Interviewer: How does a nanobody hold on to a surface that mixes long, positively charged side chains with hydrophobic patches and exposed backbone? That is the problem posed by this site on the bacterial large ribosomal subunit protein uL24.

The target sequence: MHVKKGDKVKVISGKDKGKSGVITHAFPKDNKVVIDGVAMAKRHLKGSAGKVGRIVERPRPIDASNVQKIEK

The starting nanobody: QVQLVESGGGLVQAGGSLRLSCAASGRTYSIFQAGWFRQAPGKEREFVAVVSWIGGSTDYAHSVKGRFTISRDNAKNTVYLQMNSLKPEDTAVYYCAVESVWSRPGEFQYWGQGTQVTVSS

Folding the sequences together gives this model.
């Protein structure tokens, strides 16, 4: 896999094209990466007894073929 | 799979302190965040504290804020809960839990067996 945890990358294709960030997790076996601020998945969490529900959001894994390492 | 083993529970007098530990093993490289939950007899399991695995940011239930501190040692794949100024209402089984990057956001997919904390008056 052409990128690793800690690399700064740019998304070069797909839904998040043009976004950039740092790889927080890398999975070479699956050809997947997690990038801070990219491919944010949302979920509405149902409240428990008497508590209001809320929306949570975090990056989901994306295919490493969609990213390119950025030189600084 | 991530396996979690809690330790450090016990009996303590009100006003006392305990430190809980949670050792993670298995696919620890997939952890997004780890936390502590607790369940008293006859009550629902409730959130206590959470820490992000990479950035180290934390969040706490209102009832424990200022008294409990969550921390992590990523070299040991271990999460800690320092519990100070303990009250009888803190009596519960305390569970360590983790959210994987592969799970749904906010879903704690892996749980330990729990460790009993009893606070006497």

Designer: Every structure and outcome here is computed, and none is measured. Numbering runs sequentially along each chain, without an antibody scheme. Each trial is compared with the baseline, the best design so far.

Interviewer: The first trial pairs Y29T in CDR1 with W102R in CDR3. Both old residues rest on target F27, and W102 also meets D30, K32 and P61. Is the variant predicted to be a poorer binder?

Designer: Yes, far poorer, with no reliable pose. Removing both aromatic rings from around F27 may be costly, but the swaps can't be judged separately.

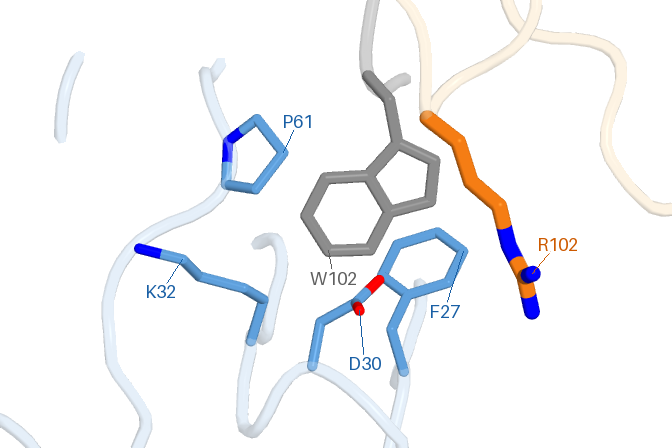
W102R beside target F27, D30, K32 and P61, with the old side chain gray, the new one orange and target residues blue. Here and below, any dashes link polar atoms that lie close in one sampled model; the text follows the consensus of the predictions, so the two can differ.

Interviewer: In CDR3, S100 makes a backbone hydrogen bond to target R58. Briefly, S100P and predicted binding?

Designer: Greatly impaired, and no dependable pose emerges. Proline lacks an amide hydrogen and restricts the backbone, and either could disrupt that pairing.

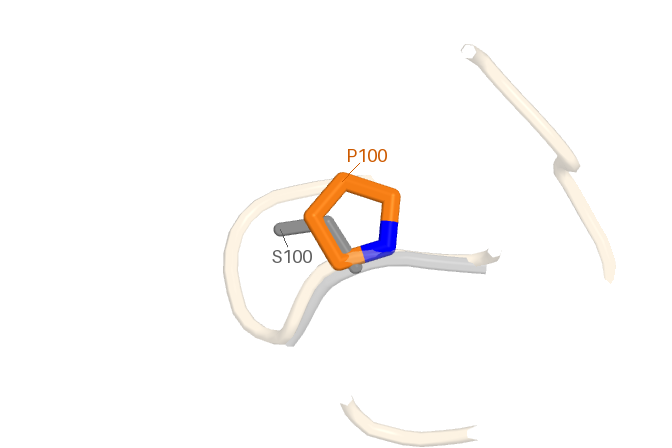
S100P, with no target residue near enough to draw.

Interviewer: F32 in CDR1 lies against target R58, while G106 in CDR3 only grazes R43, L45 and V56. Do F32Y and G106K together weaken or strengthen the modelled grip?

Designer: They weaken it sharply, leaving the placement uncertain. Lysine adds bulk and positive charge near R43, a possible cause that this pair can't establish.

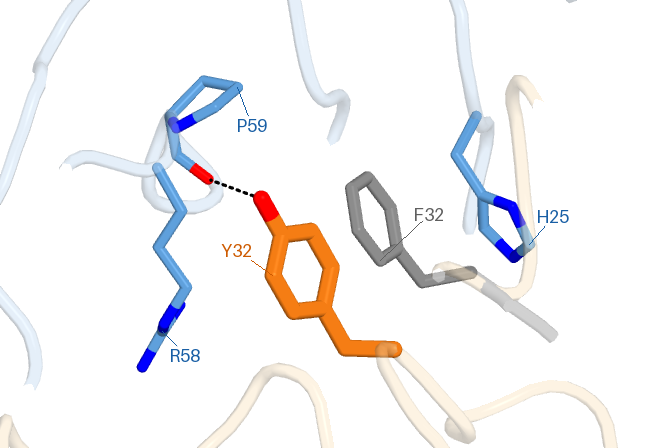
F32Y with target H25, R58 and P59.

Interviewer: I54 in CDR2 touches target T24, and E99 in CDR3 forms a salt bridge with R58. Up, down or flat for predicted binding with I54S and E99R?

Designer: Far down, without a credible pose. Arginine at 99 would turn attraction to R58 into repulsion, though serine's smaller, polar side chain may also matter.

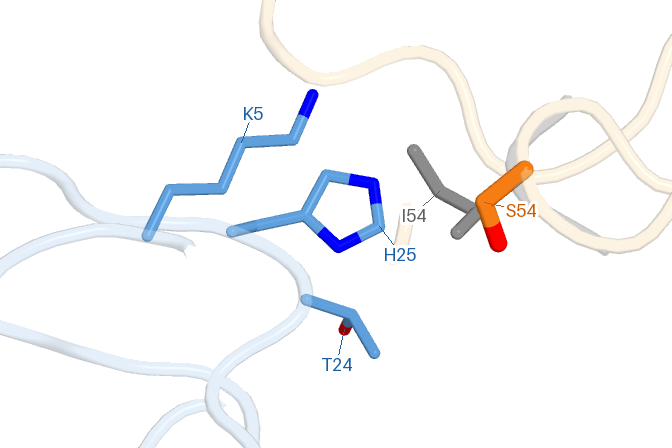
I54S near target K5, T24 and H25, with the variant laid onto the earlier design's pose.

Interviewer: Now F32I with S103D. F32 leans on target R58, and S103 in CDR3 hydrogen-bonds to it through the backbone. Is this a poorer binder in the predictions?

Designer: Yes, by a wide margin. There is no trustworthy pose to inspect, and either swap could disturb the arrangement around R58.

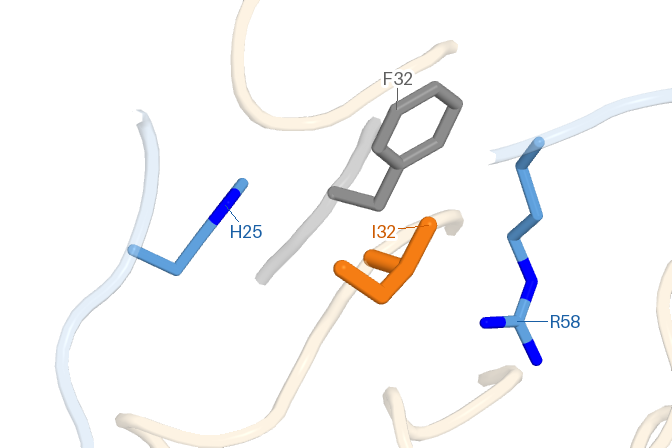
F32I beside target H25 and R58.

Interviewer: V101 in CDR3 nestles among target H25, F27, V34 and P61, with a backbone bond to R58, the residue F32 covers. What do F32L and V101I do to computed binding?

Designer: They impair it severely, and the complex has no settled pose. Isoleucine may overfill a snug site, or leucine may poorly replace a flat ring.

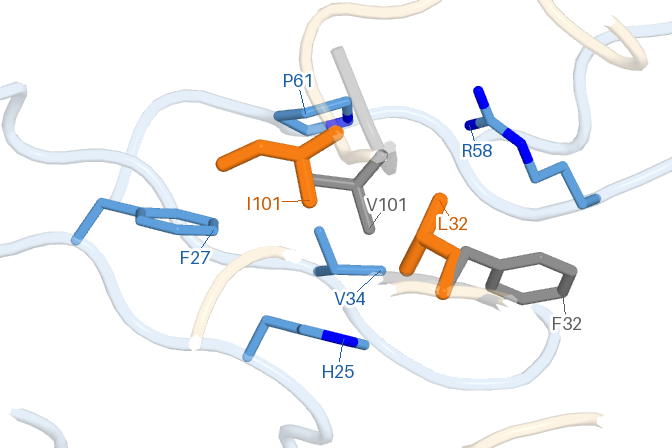
V101I and F32L with target H25, F27, V34, R58 and P61, the variant laid onto the earlier design's pose.

Interviewer: I31 in CDR1 has a backbone hydrogen bond to target H25. Does I31L loosen or tighten the predicted grip?

Designer: Neither, it is essentially unchanged. Leucine keeps the bond, which probably depends little on side-chain branching. The baseline keeps I31.

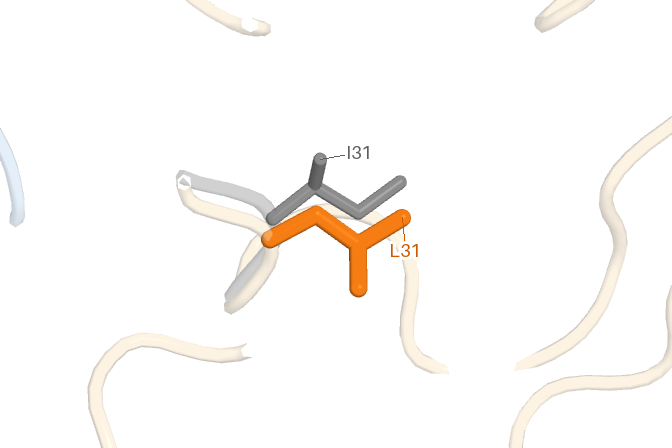
I31L, with no target residue within drawing range.

Interviewer: Take S103D alone, at that backbone bond to target R58. Is predicted binding up, down or flat?

Designer: Steeply down, with no convincing pose, so this swap could by itself explain the result alongside F32I. An acid looks attractive near arginine, but this spot may lack the room or water exposure a charged group needs.

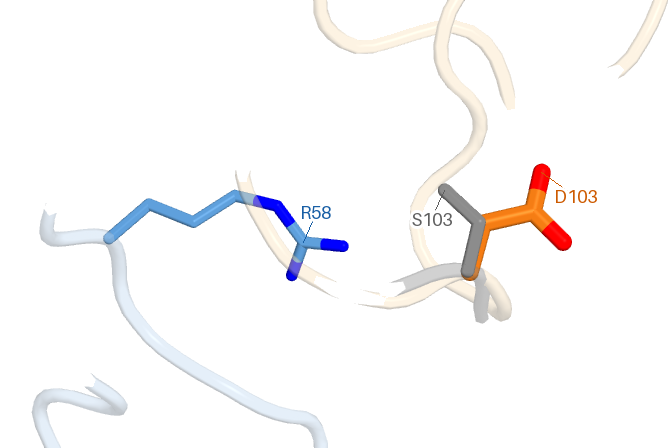
S103D beside target R58, with the variant laid onto the earlier design's pose.

Interviewer: F32Y returns, now with P105V in CDR3. F32 contacts target R58, while P105 sits against A41, R43 and R58 and makes a backbone bond to R43. Is the variant expected to bind more poorly?

Designer: No, better, and both swaps enter the baseline. Y32 stays on R58, and V105 keeps proline's contacts while reaching V56. Binder V101 and S103 gain backbone bonds to R60, and E99 now also lies against R58, though R104 stops leaning on R43.

Releasing proline's constraint may let the loop settle, but neither swap is isolated. Since tyrosine is tolerated here, G106K becomes the likelier cause of the earlier loss.

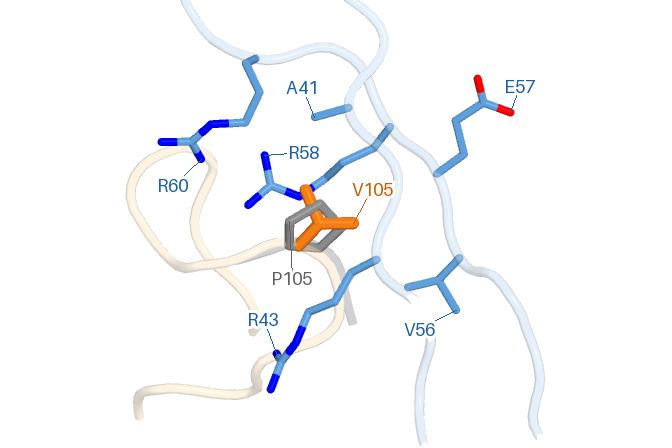
P105V among target A41, R43, V56, E57, R58 and R60.

Interviewer: R104 in CDR3 holds a positive charge close to target R43. In short, R104E and predicted binding?

Designer: No real effect, so R104 stays. Glutamate does form a salt bridge with R43, but the pair may be too exposed to water to contribute much.

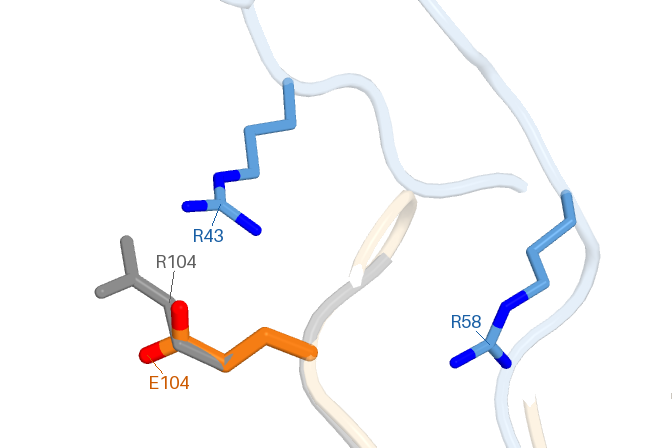
R104E with target R43 and R58.

Interviewer: In the present baseline, I54 rests against target H25. Does I54V weaken or strengthen the computed hold?

Designer: It strengthens it, and V54 is carried forward. Valine sits on T24 instead. A shorter hydrophobic side chain may fit this edge more comfortably, though the contacts alone don't explain the gain.

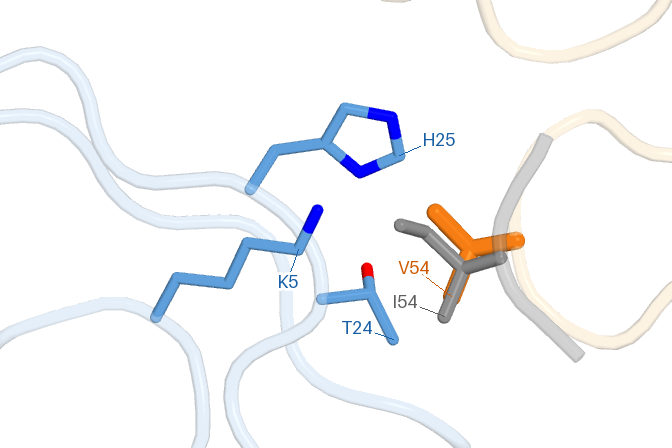
I54V near target K5, T24 and H25.

Interviewer: S103 has backbone bonds to target R58 and R60, and R104 is again lying against R43. Which way does predicted binding move with S103R and R104Y?

Designer: Far down, and no reliable pose remains. A bulky cation between target arginines seems unfavorable, although tyrosine could share the blame.

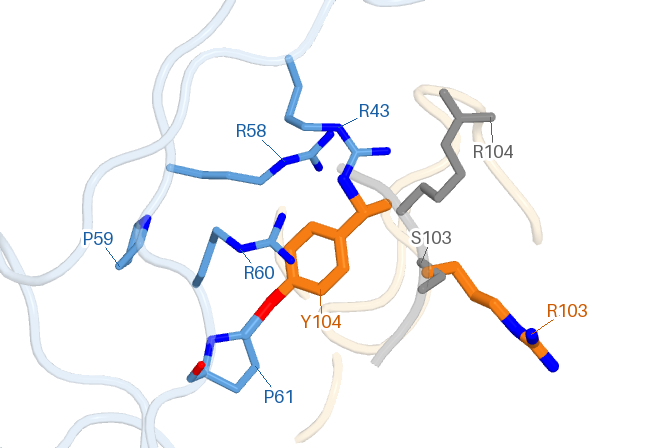
R104Y and S103R with target R43, R58, P59, R60 and P61.

Interviewer: Next come Y29E and S52K. Y29 lies on target F27, while S52 in CDR2 has no consistent target contact. Do the predictions make this a poorer binder?

Designer: No, a better one, and both join the baseline. E29 still touches F27, so that contact doesn't require a ring. K52 finds no lasting partner. Glutamate may suit a basic target, but the contacts explain little and neither swap can take the credit.

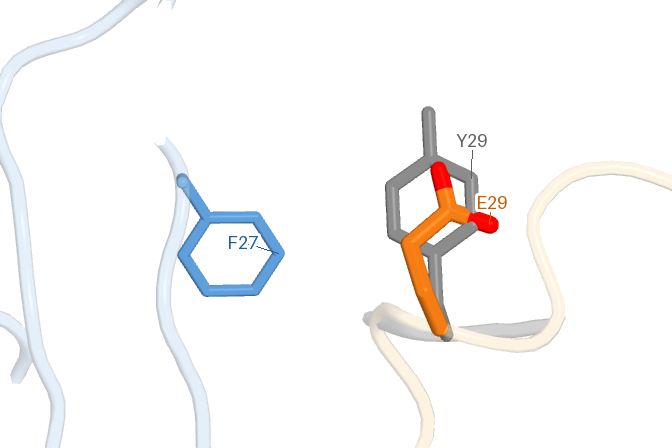
Y29E beside target F27.

Interviewer: W102 spans target F27, D30, K32 and P61. Briefly, W102K and modelled binding?

Designer: Impaired. Lysine keeps F27 and makes a salt bridge with D30, but loses K32 and P61, and binder V101 also loses P61. The charge pair apparently can't replace tryptophan's broad surface.

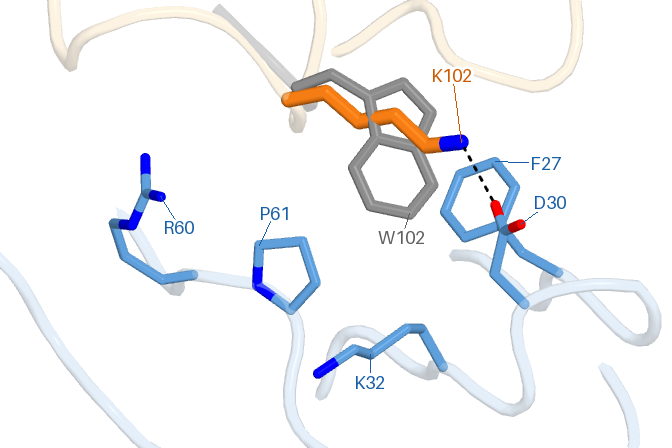
W102K with target F27, D30, K32, R60 and P61.

Interviewer: V101 fits among target H25, F27, V34 and P61, with backbone bonds to R58 and R60. Does V101T make the predicted grip weaker or stronger?

Designer: Much weaker. Threonine keeps H25, V34 and the R58 bond, but loses F27, P61 and the R60 bond. Its shape is close to valine's, so the likely problem is a hydroxyl in a hydrophobic site.

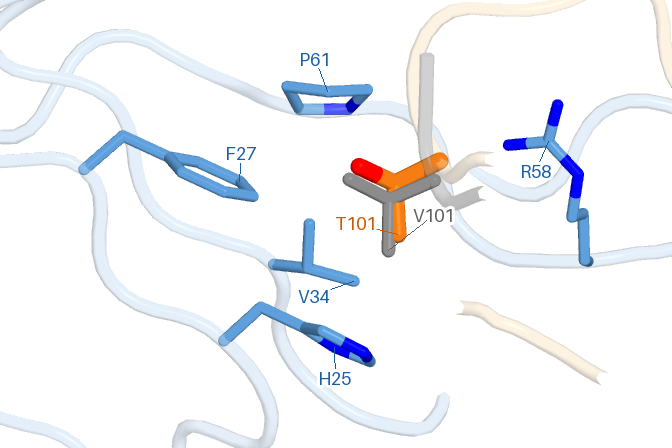
V101T among target H25, F27, V34, R58 and P61.

Interviewer: S100 bonds through its backbone to target R58, and R104 sits near R43. With S100I and R104G, is the prediction up, down or flat?

Designer: A long way down, and the pose shifts. I100 has no stable contact, G104 only brushes R43, and binder V101 loses F27, V34 and its R58 bond. Framework residues F37 and F47 meet target A49, and W102 reaches A41. Bulk at 100 or extra flexibility at 104 could unseat the loop.

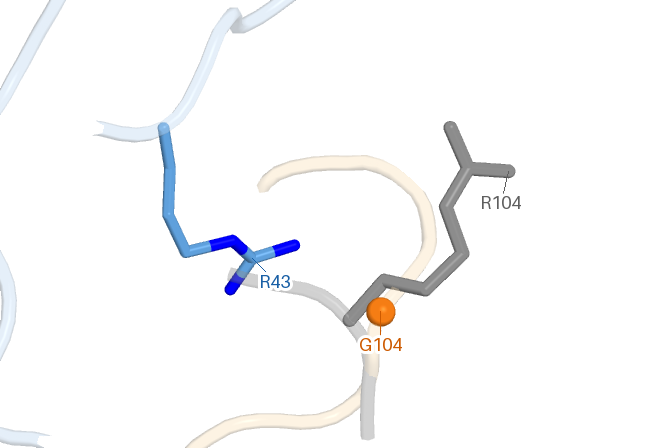
R104G beside target R43.

Interviewer: E99 both lies along target R58 and forms a salt bridge with it. Is E99L predicted to be a poorer binder?

Designer: Yes, much poorer. Leucine scarcely reaches R58, and backbone bonds vanish from S100 to R58 and from V101 and S103 to R60. New contacts, binder Y32 with D36, F47 with R54 and V105 with K42, don't compensate. The acid probably positions R58 and helps keep the loop aligned.

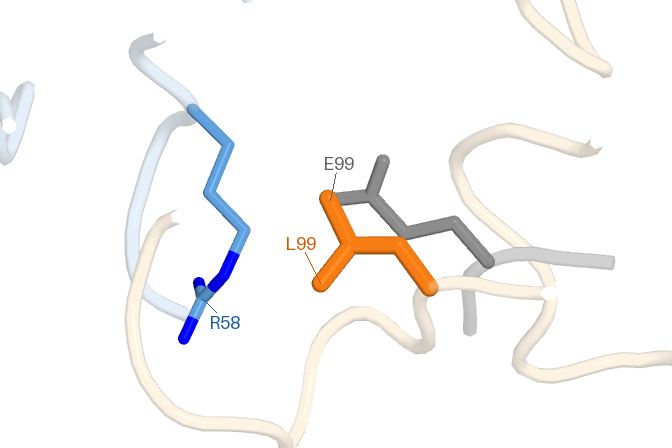
E99L beside target R58.

Interviewer: Y32 rests on target R58, and E107 in CDR3 only skims R43. What is the predicted effect of Y32W with E107P?

Designer: Binding is badly impaired, and the nanobody shifts. W32 adds target H25, D36 and P59, P107 meets L45 and V56, and K52 forms a salt bridge with D36. Yet the same backbone bonds are lost as with E99L. Either the larger ring or the proline may pull the loop out of alignment.

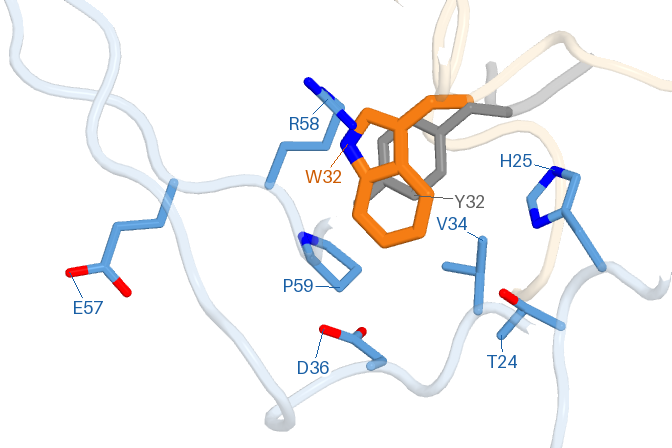
Y32W with target T24, H25, V34, D36, E57, R58 and P59.

Interviewer: Consider Y32M with S103E, where Y32 covers target R58 and S103 has backbone bonds to R58 and R60. Does the modelled grip weaken or strengthen?

Designer: It weakens greatly. M32 touches H25, R58 and P59, and binder E107 gains a salt bridge with R43. But E103 and V101 lose their R60 bonds, S30 leaves F27, and V105 leaves E57. This fits a dislike of charge at 103, though methionine may contribute.

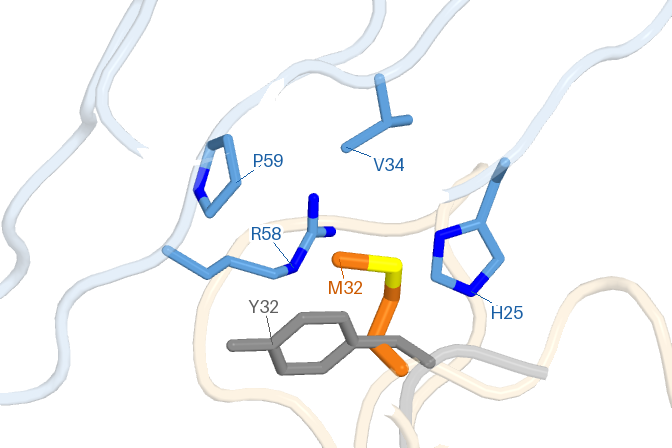
Y32M with target H25, V34, R58 and P59.

Interviewer: Which design comes out best overall?

Designer: The one carrying Y29E, F32Y, S52K, I54V and P105V. It is predicted to bind far better than the start, with moderate confidence in its interface.

Its sequence: QVQLVESGGGLVQAGGSLRLSCAASGRTESIYQAGWFRQAPGKEREFVAVVKWVGGSTDYAHSVKGRFTISRDNAKNTVYLQMNSLKPEDTAVYYCAVESVWSRVGEFQYWGQGTQVTVSS

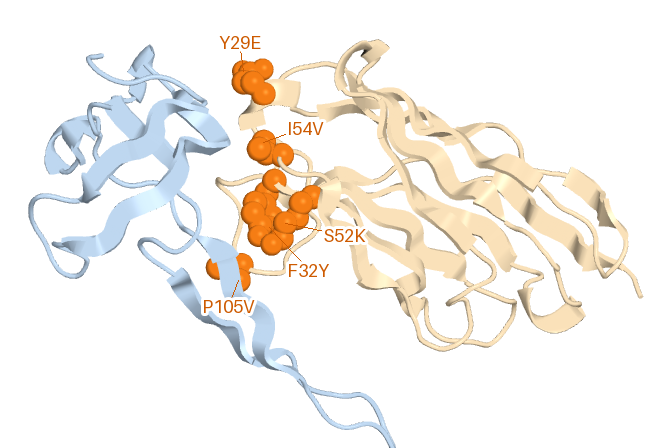
The whole final complex, with the target pale blue, the binder pale orange and side chains that differ from the start as orange spheres.

Interviewer: So what does this target want from a binder?

Designer: The predictions favor a CDR3 whose backbone bonds to target R58, R60 and R43. On the binder, they favor glutamate at 99 to pair with R58, serine at 100 and 103, valine at 101 in the hydrophobic site, and tryptophan at 102 across F27 and P61. Valine at 105 and tyrosine at 32 are favored as a pair, as are glutamate at 29 and lysine at 52. Position 54 prefers valine to isoleucine, while 31 accepts leucine and 104 accepts either arginine or glutamate.

They argue against proline at 100, losing the acid at 99, polarity at 101, giving up the ring at 102 and charge at 103. Extra salt bridges or side-chain contacts are a poor trade when they come at the expense of the loop's backbone bonds or hydrophobic fit.